# Shaping a nanobody against a Campylobacter toxin

The target is a RelE/ParE family toxin from a type II toxin-antitoxin system of an unclassified Campylobacter, and the sequence may represent just one domain.

Target sequence: MRKITYNSRFESEILGIVEFIARRDGFARAEKLYNEIYAKIAKIPYMPFAYRLDPMANDKNTRDLIYKGFVVPFYISSDKIEILGIYKANLWSGGQNYDMP

Starting nanobody: EVKLVESGGGLVQPGGSLRLSCAASGSISRIGPMGWYRQTPGKQRDLVADITSKGDTIYGDSVKGRFTISRDNTKNTVYLQMNSLKPEDTAVYYCYGFFLYSGGYWGQGTQVTVSS

Folding the sequences together gives this model.
Amino acid sequence: MRKITYNSRFESEILGIVEFIARRDGFARAEKLYNEIYAKIAKIPYMPFAYRLDPMANDKNTRDLIYKGFVVPFYISSDKIEILGIYKANLWSGGQNYDMP
Amino acid sequence: EVKLVESGGGLVQPGGSLRLSCAASGSISRIGPMGWYRQTPGKQRDLVADITSKGDTIYGDSVKGRFTISRDNTKNTVYLQMNSLKPEDTAVYYCYGFFLYSGGYWGQGTQVTVSS
């Protein structure tokens, strides 16, 4: 199976999400969400091409894991899965901000 | 594996001060938020204070203005300075911390008793 690597962008973004949720909803909720996302990422190498194509990427090897409104783009190479980042999709409610541009 | 160890609890008179410490040891990855909750018998744990990796802080309403959270990332340690202590601050104080790729951890707790 391909090995998972994490881009530094993902590391900064997931930490920001954890800190945002901990401030808003408490540490237990932030930890639970992190553990759920990490468990989903760990399953990517089983069937990496079953995930949807990333609509912002112009190639067939960039796919998205989607969970609870979070989008985790990743790149499939011959020997690795590179986790590129994480962001919250569909943030149409005003006032909810995390490390999104 | 990360282990969190609290220290600094004890018995103090009303109006007194204590400083709690919580040191993380083990396989320390990138440190996220750390903080303190407290629990009295028969109640759920209540937020006391939280500090982010960037130093942003949040306090529970009952302790704001009296307690100060700080961290020393070179020692993987979070501190809680507790001033103007009241009998209602009597509780077990639990440290928690989040460590990237390792997850969240809780300490065993330290008793703080504010009594004449």
């Amino acid at each position: 199976m391909r090995k998972i690597t994490y881009n530094s962008r993902f590391e900064s973004e997931i930490l920001g999400i954890v800190e945002f949720i901990a401030r808003r909803d408490g540490f237990a909720r932030a930890e639970k969400l992190y553990n759920e996302i990490y468990a989903k990422i760990a399953k990517i190498p089983y069937m990496p091409f079953a995930y949807r194509l990333d609509p912002m990427a112009n190639d067939k090897n960039t796919r998205d894991l989607i969970y609870k409104g979070f989008v985790v783009p990743f790149y499939i190479s011959s020997d690795k899965i590179e986790i590129l980042g994480i962001y919250k999709a569909n943030l149409w409610s005003g006032g909810q901000n995390y490390d999104m541009p | 594996e990360v282990k969190l160890v609290e220290s600094g609890g004890g018995l103090v008179q009303p109006g007194g001060s204590l400083r709690l410490s919580c040191a993380a040891s083990g396989s320390i990855s990138r440190i996220g938020p750390m903080g303190w909750y407290r629990q009295t018998p028969g109640k759920q744990r209540d937020l006391v204070a939280d500090i982010t990796s960037k130093g942003d802080t949040i306090y529970g309403d009952s302790v704001k203005g009296r307690f100060t959270i700080s961290r020393d990332n070179t020692k993987n340690t979070v501190y809680l300075q507790m001033n103007s202590l009241k009998p209602e601050d009597t509780a077990v104080y639990y440290c928690y911390g989040f460590f990237l790729y390792s997850g969240g951890y809780w300490g065993q707790g330290t008793q703080v008793t504010v009594s004449s």

The site is mostly helical, running from the toxin's Phe10 to Tyr38, with Tyr6 joining from a strand. It mixes hydrophobic side chains, such as Leu15, Val18, Phe27 and Tyr34, with charged ones, such as Glu11, Glu19, Arg23 and Glu31.

All structures and binding effects here are a prediction model's presumably sensible estimates, and none has been measured. Each step mutates the best design so far and is compared with it; mutations carry forward only where stated. Nanobody numbering is sequential rather than following an antibody scheme.

## Step 1: Arg30Ile

What happens when Arg30Ile removes a charge from CDR1?

Prediction: The mutation is tolerated, with no real gain. Arginine forms a salt bridge with target Glu11 and lies against Leu15, whereas isoleucine only rests against Glu11. The nanobody's Leu100 picks up target Ile14 and Leu15, perhaps compensating.

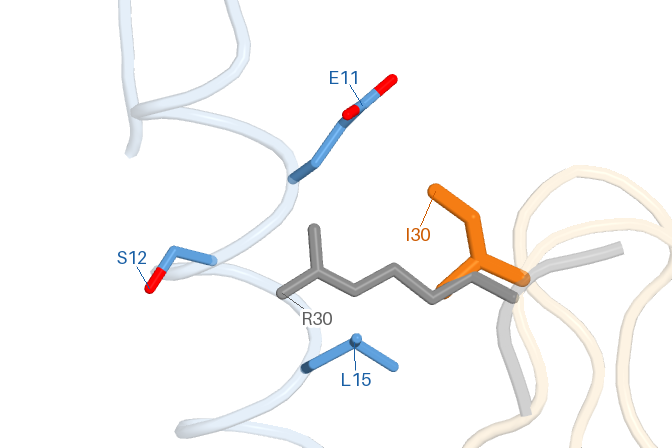
Arg30Ile beside Glu11, Ser12 and Leu15, with the old side chain gray, the new one orange and target residues blue. Here and below, any dashes link polar atoms that lie close in one sampled model; only those that persist from model to model count as bonds in the text.

## Step 2: Pro33Ala

How does CDR1 respond to Pro33Ala?

Prediction: This is severely damaging. Proline sits against target Val18 and Glu19, and with alanine the model cannot place the nanobody reliably. The smaller side chain may leave too little surface to fill this spot.

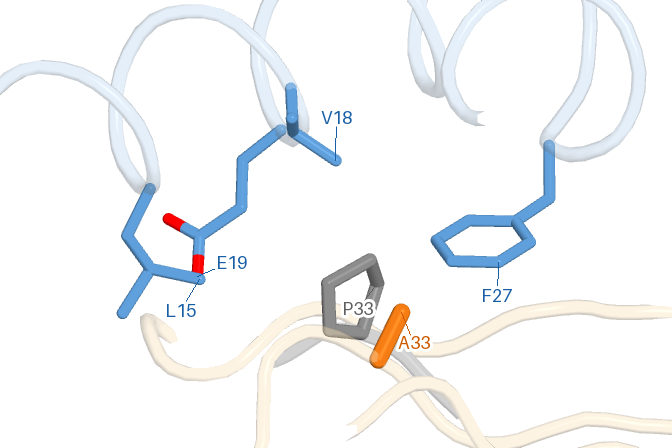
Pro33Ala with target Leu15, Val18, Glu19 and Phe27.

## Step 3: Gly32Arg

And what of Gly32Arg, one position earlier?

Prediction: Heavy damage is expected. Glycine only grazes target Leu15 and Glu19. Arginine could in principle pair with that glutamate, but no convincing complex emerges, possibly because there is no room for it.

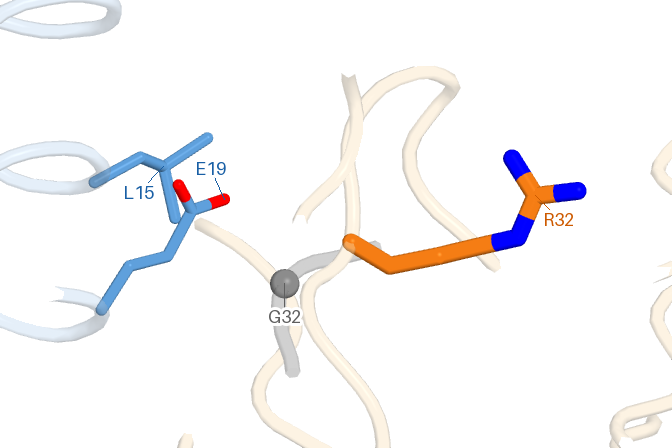
Gly32Arg with target Leu15 and Glu19.

## Step 4: Thr52Lys

What does Thr52Lys do in CDR2?

Prediction: The change is damaging. Like threonine, lysine touches target Glu19, but it forms no salt bridge and brings its positive charge near target Arg23. Repulsion is the likely cost.

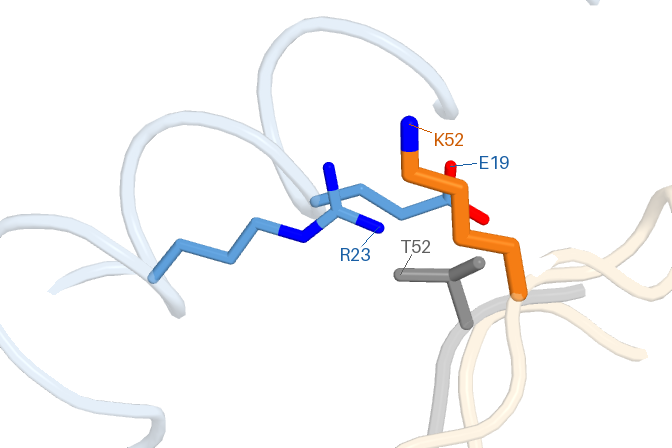
Thr52Lys with target Glu19 and Arg23.

## Step 5: Gly32Asp

How does an acid fare in CDR1, with Gly32Asp?

Prediction: It is severely damaging. Glycine's light touch on target Leu15 and Glu19 gives way to an uncertain binding arrangement. Since both charges fare badly, the position probably needs glycine's small size or backbone freedom.

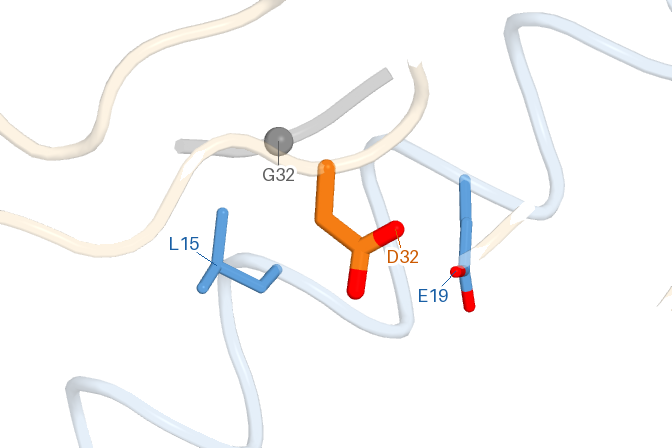
Gly32Asp with target Leu15 and Glu19.

## Step 6: Ser53Gly

What follows when Ser53Gly removes a CDR2 side chain?

Prediction: Binding is damaged. Serine hydrogen-bonds to target Glu19 through both its hydroxyl and its backbone, while glycine keeps no lasting contact. A new touch between nanobody Leu100 and target Leu15 apparently cannot repay that loss.

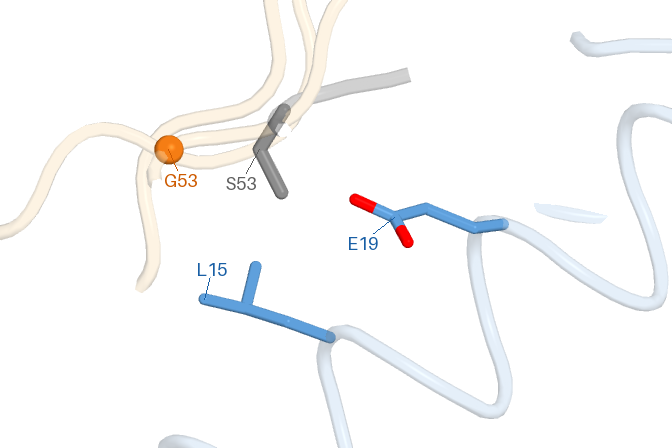
Ser53Gly with target Leu15 and Glu19.

## Step 7: Tyr96Phe

What is the effect of Tyr96Phe, which removes a hydroxyl from CDR3?

Prediction: The mutation is advantageous and joins the best design so far. Either ring lies against target Phe27, a nonpolar neighbor that may prefer phenylalanine.

The wider interface also shifts. Nanobody Asp50 gains a salt bridge to target Arg23, the backbone of nanobody Asp56 hydrogen-bonds to that arginine, and nanobody Pro33 trades target Val18 for Phe27. Meanwhile, target Phe27 loses its contact with nanobody Phe98 and its backbone hydrogen bond from nanobody Tyr37. The benefit may therefore be partly indirect.

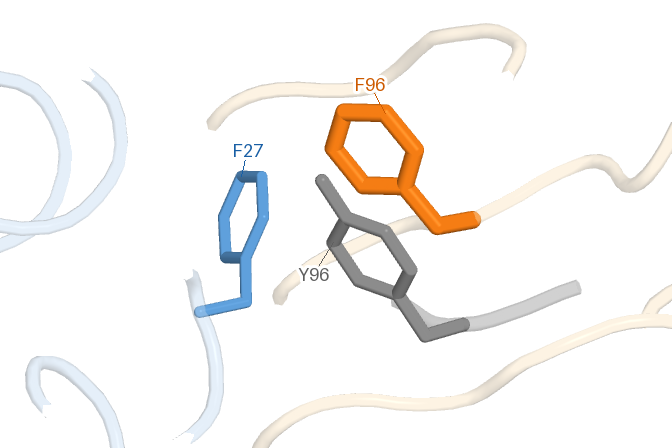
Tyr96Phe with target Phe27.

## Step 8: Phe98Ile

What happens when Phe98Ile swaps a CDR3 ring for a branched chain?

Prediction: The swap is strongly damaging. Phenylalanine spans target Leu15, Val18, Glu31 and Tyr34; isoleucine reaches Val18, Phe27 and Tyr34. Nanobody Leu100 also loses target Tyr34, and the backbone of nanobody Gly104 releases target Glu31. The broad ring seems to seat the whole loop.

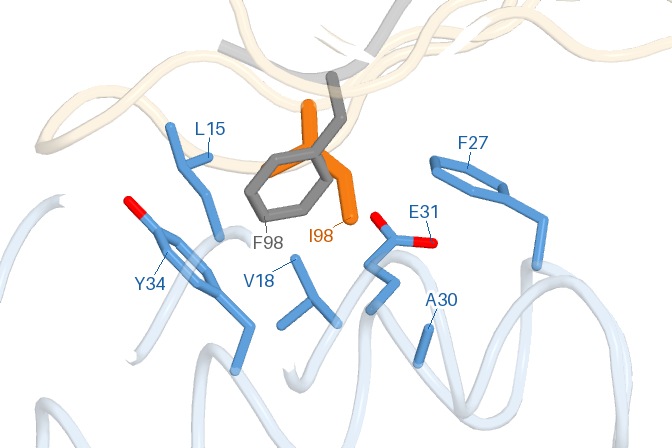
Phe98Ile with target Leu15, Val18, Phe27, Glu31 and Tyr34.

## Step 9: Ile58Asn

How does the polar substitution Ile58Asn fare in CDR2?

Prediction: It is tolerated, though not kept. Both side chains lie against target Arg23, and a few neighboring contacts reshuffle. This spot apparently does not demand a hydrophobic residue.

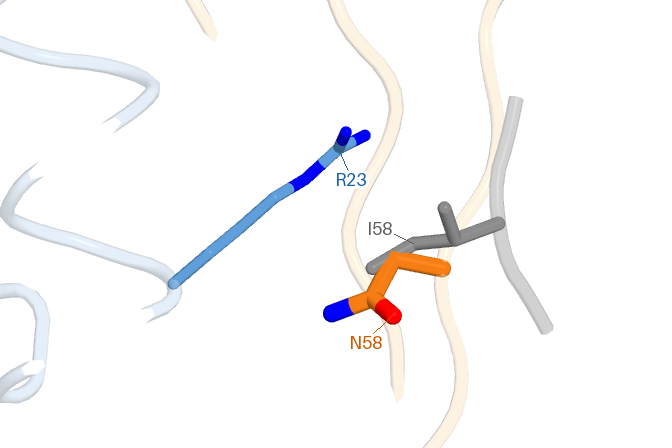
Ile58Asn with target Arg23.

## Step 10: Arg30Leu + Ile58Asp + Tyr101Val + Gly103Met

What comes of Arg30Leu + Ile58Asp + Tyr101Val + Gly103Met, spread over all three loops?

Prediction: Together they are severely damaging, and the model finds no dependable placement. Beforehand, Arg30 pairs with target Glu11, Ile58 touches target Arg23, and Gly103 brushes target Glu31 and Tyr34. Tyr101 lies against target Tyr6, Glu11 and Tyr38 and hydrogen-bonds to Glu11 and Tyr34. Losing that tyrosine is a plausible cause, but no mutation can be singled out.

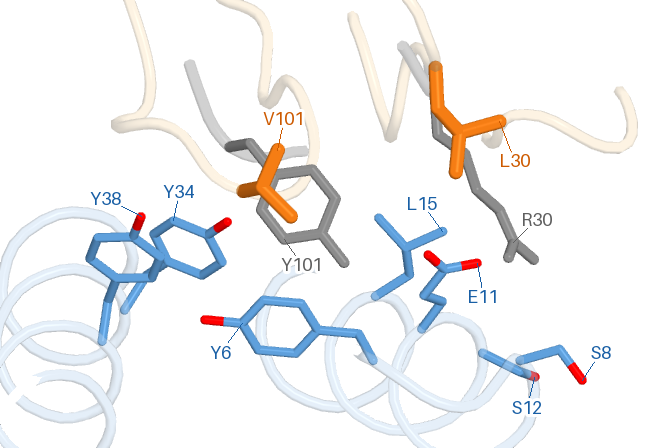
Tyr101Val and Arg30Leu with target Tyr6, Glu11, Leu15, Tyr34 and Tyr38.

## Step 11: Leu100Val

What does shortening a CDR3 side chain with Leu100Val do?

Prediction: The damage is large. Leucine fits against target Glu11, Leu15 and Tyr34. Valine retains only Leu15, while its backbone hydrogen-bonds to target Tyr34 and Tyr38. Nanobody Phe98 loses target Leu15, and the backbone bond to target Tyr34 passes from nanobody Tyr101 to Phe99. The loop appears to slip into a poorer position despite its new hydrogen bonds.

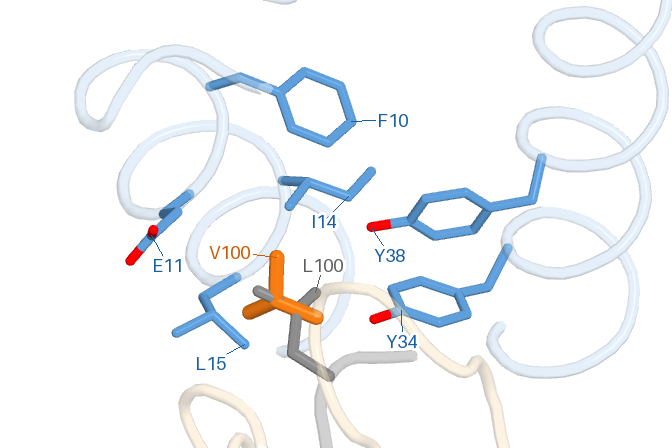
Leu100Val with target Glu11, Leu15, Tyr34 and Tyr38.

## Step 12: Arg30Ile + Phe96Tyr + Phe99Ile + Tyr101Lys

How does the combination Arg30Ile + Phe96Tyr + Phe99Ile + Tyr101Lys fare?

Prediction: It proves highly damaging. Ile30 has no stable contact, while Lys101 takes up a salt bridge with target Glu11 and keeps target Tyr6 and Tyr34, but misses Tyr38. Position 99 still only skims target Tyr34. Tyr96 stays on target Phe27, but nanobody Asp50 loses its salt bridge to target Arg23, and nanobody Asp56 its backbone bond. The missing ring at 101 and the restored hydroxyl at 96 may both contribute.

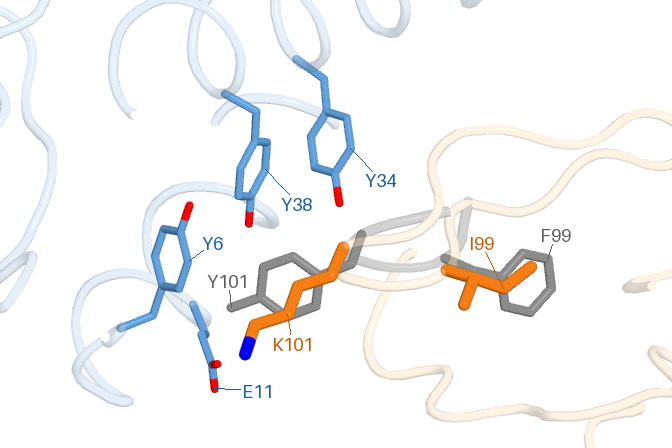
Tyr101Lys and Phe99Ile with target Tyr6, Glu11, Tyr34 and Tyr38.

## Step 13: Leu100Phe

What about a larger CDR3 residue, with Leu100Phe?

Prediction: Phenylalanine is very damaging. Where leucine nestles among target Glu11, Leu15 and Tyr34, the ring yields no trustworthy complex. With valine also faring badly, this space seems to select for leucine's shape rather than hydrophobicity alone.

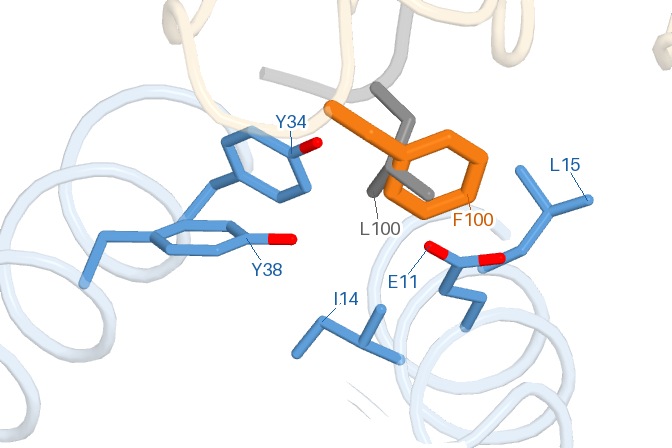
Leu100Phe with target Glu11, Ile14, Leu15, Tyr34 and Tyr38.

## Step 14: Arg30Ile

How does Arg30Ile behave now that Phe96 is present?

Prediction: Again it is tolerated without being adopted. Isoleucine gives up the salt bridge and target Leu15 but still touches target Glu11, and nanobody Leu100 gains target Ile14. The salt bridge looks dispensable, perhaps because exposed charges are already well served by water.

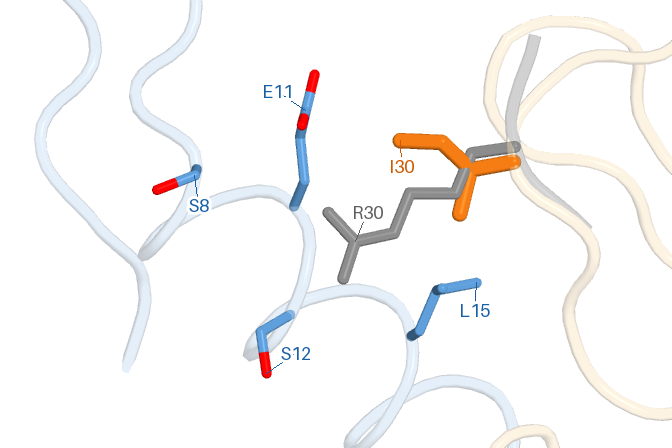
Arg30Ile with target Ser8, Glu11, Ser12 and Leu15.

## Step 15: Pro33Ala + Asp56Asn + Ile58Tyr + Phe96Tyr

What results from Pro33Ala + Asp56Asn + Ile58Tyr + Phe96Tyr?

Prediction: The set is damaging. Ala33 keeps target Glu19 and hydrogen-bonds to it through its backbone, but loses target Phe27. Neutral Asn56 gives up the salt bridge and backbone bond to target Arg23. Tyr58 and Tyr96 keep their predecessors' partners, target Arg23 and Phe27. The losses at 33 and 56 could each matter, but cannot be separated from the rest.

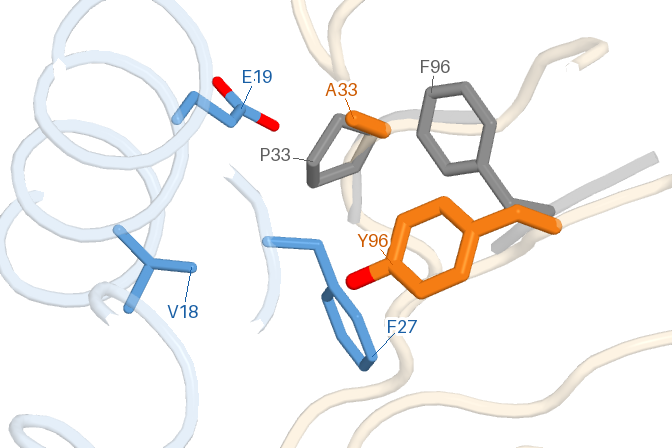
Pro33Ala and Phe96Tyr with target Val18, Glu19 and Phe27.

## Step 16: Pro33Ile

What does Pro33Ile do in CDR1?

Prediction: It is strongly advantageous and is carried forward. Isoleucine has the same partners as proline, target Glu19 and Phe27. Around it, nanobody Phe98 and Trp106 return to target Phe27, and nanobody Tyr37 regains its hydrogen bond to that residue's backbone. Some packing slips elsewhere, including that of nanobody Leu100 on target Leu15. Given alanine's poor showing, extra hydrophobic bulk here probably helps enclose the target's ring.

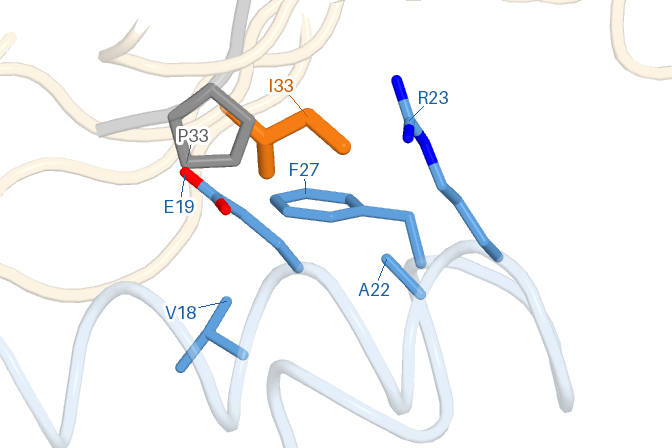
Pro33Ile with target Val18, Glu19, Ala22, Arg23 and Phe27.

## Step 17: Arg30Ile + Ile58Asn + Gly97Ala + Phe99Ile

What is the joint effect of Arg30Ile + Ile58Asn + Gly97Ala + Phe99Ile?

Prediction: The combination is advantageous and becomes the best design so far. Ile30 loses the salt bridge and merely brushes target Glu11 and Leu15, while Asn58 stays against target Arg23. Position 97 still grazes target Phe27, and position 99 has no persistent contact before or after. These contacts do not explain the gain, and no single mutation can take credit.

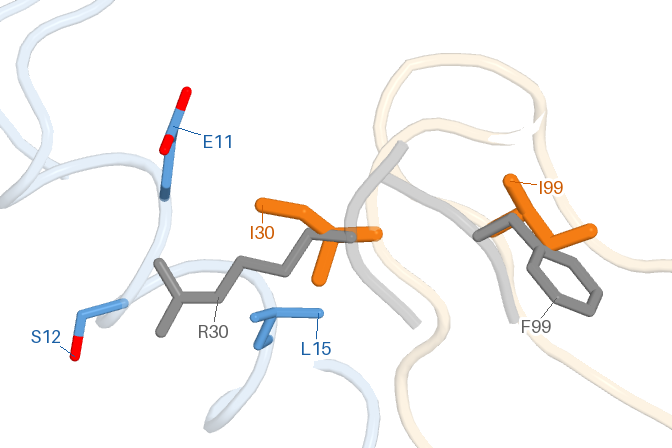
Arg30Ile and Phe99Ile with target Glu11, Ser12 and Leu15.

## Step 18: Asp50Glu

What happens when Asp50Glu lengthens an acid in CDR2?

Prediction: The mutation is damaging and is not kept. Aspartate lies against target Arg23 and forms a salt bridge, whereas glutamate hardly reaches target Ala22 and Arg23. Nanobody Asp56 also loses its salt bridge and backbone bond to that arginine. The charge is unchanged, so geometry is the likely problem.

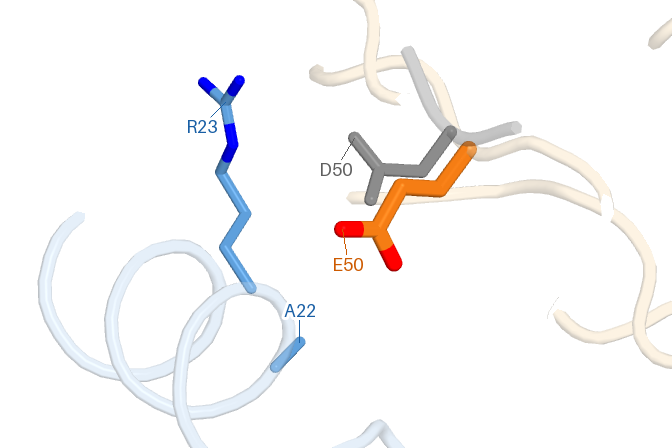
Asp50Glu with target Ala22 and Arg23.

## The resulting design

The best design overall comes from step 17 and carries Arg30Ile + Pro33Ile + Ile58Asn + Tyr96Phe + Gly97Ala + Phe99Ile. It is predicted to be far better than the starting nanobody, with a confidently modelled interface.

Final nanobody: EVKLVESGGGLVQPGGSLRLSCAASGSISIIGIMGWYRQTPGKQRDLVADITSKGDTNYGDSVKGRFTISRDNTKNTVYLQMNSLKPEDTAVYYCFAFILYSGGYWGQGTQVTVSS

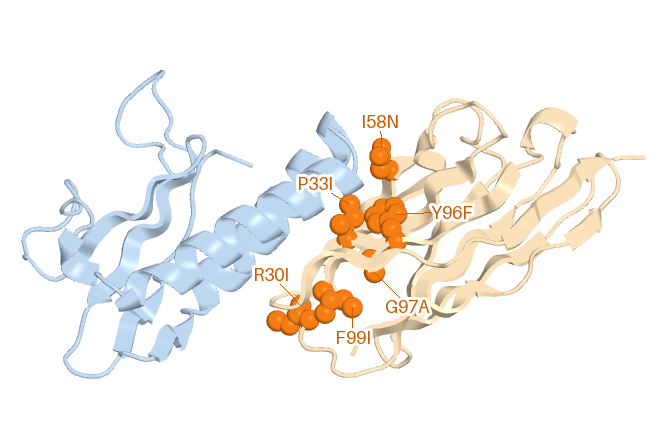
The whole final complex, with the target pale blue, the nanobody pale orange and side chains that differ from the start as orange spheres.

## What this target wants from a binder

The predictions favor a hydrophobic enclosure for target Phe27, built from the nanobody's Ile33, Phe96 and Phe98 together with framework Tyr37 and Trp106. Position 33 does best with a substantial branched side chain, and 96 with a ring lacking the hydroxyl.

Along the helices, they favor closely matched CDR3 shapes: an aromatic Phe98 across target Leu15, Val18 and Tyr34, and leucine at 100 beside target Glu11. Tyr101 ties together target Tyr6, Glu11, Tyr34 and Tyr38, although it is never mutated alone.

At target Arg23, the modelled preference is for short acids, the nanobody's Asp50 and Asp56. Near target Glu19, it is for Thr52 and Ser53, though the serine's early hydrogen bonds are not among the final contacts. Nanobody positions 30 and 58 are more forgiving.

The predictions argue against replacing the nanobody's Gly32 with a charged residue, shrinking position 33, removing the ring at 98, resizing Leu100, lengthening Asp50, or bringing a positive charge close to target Arg23.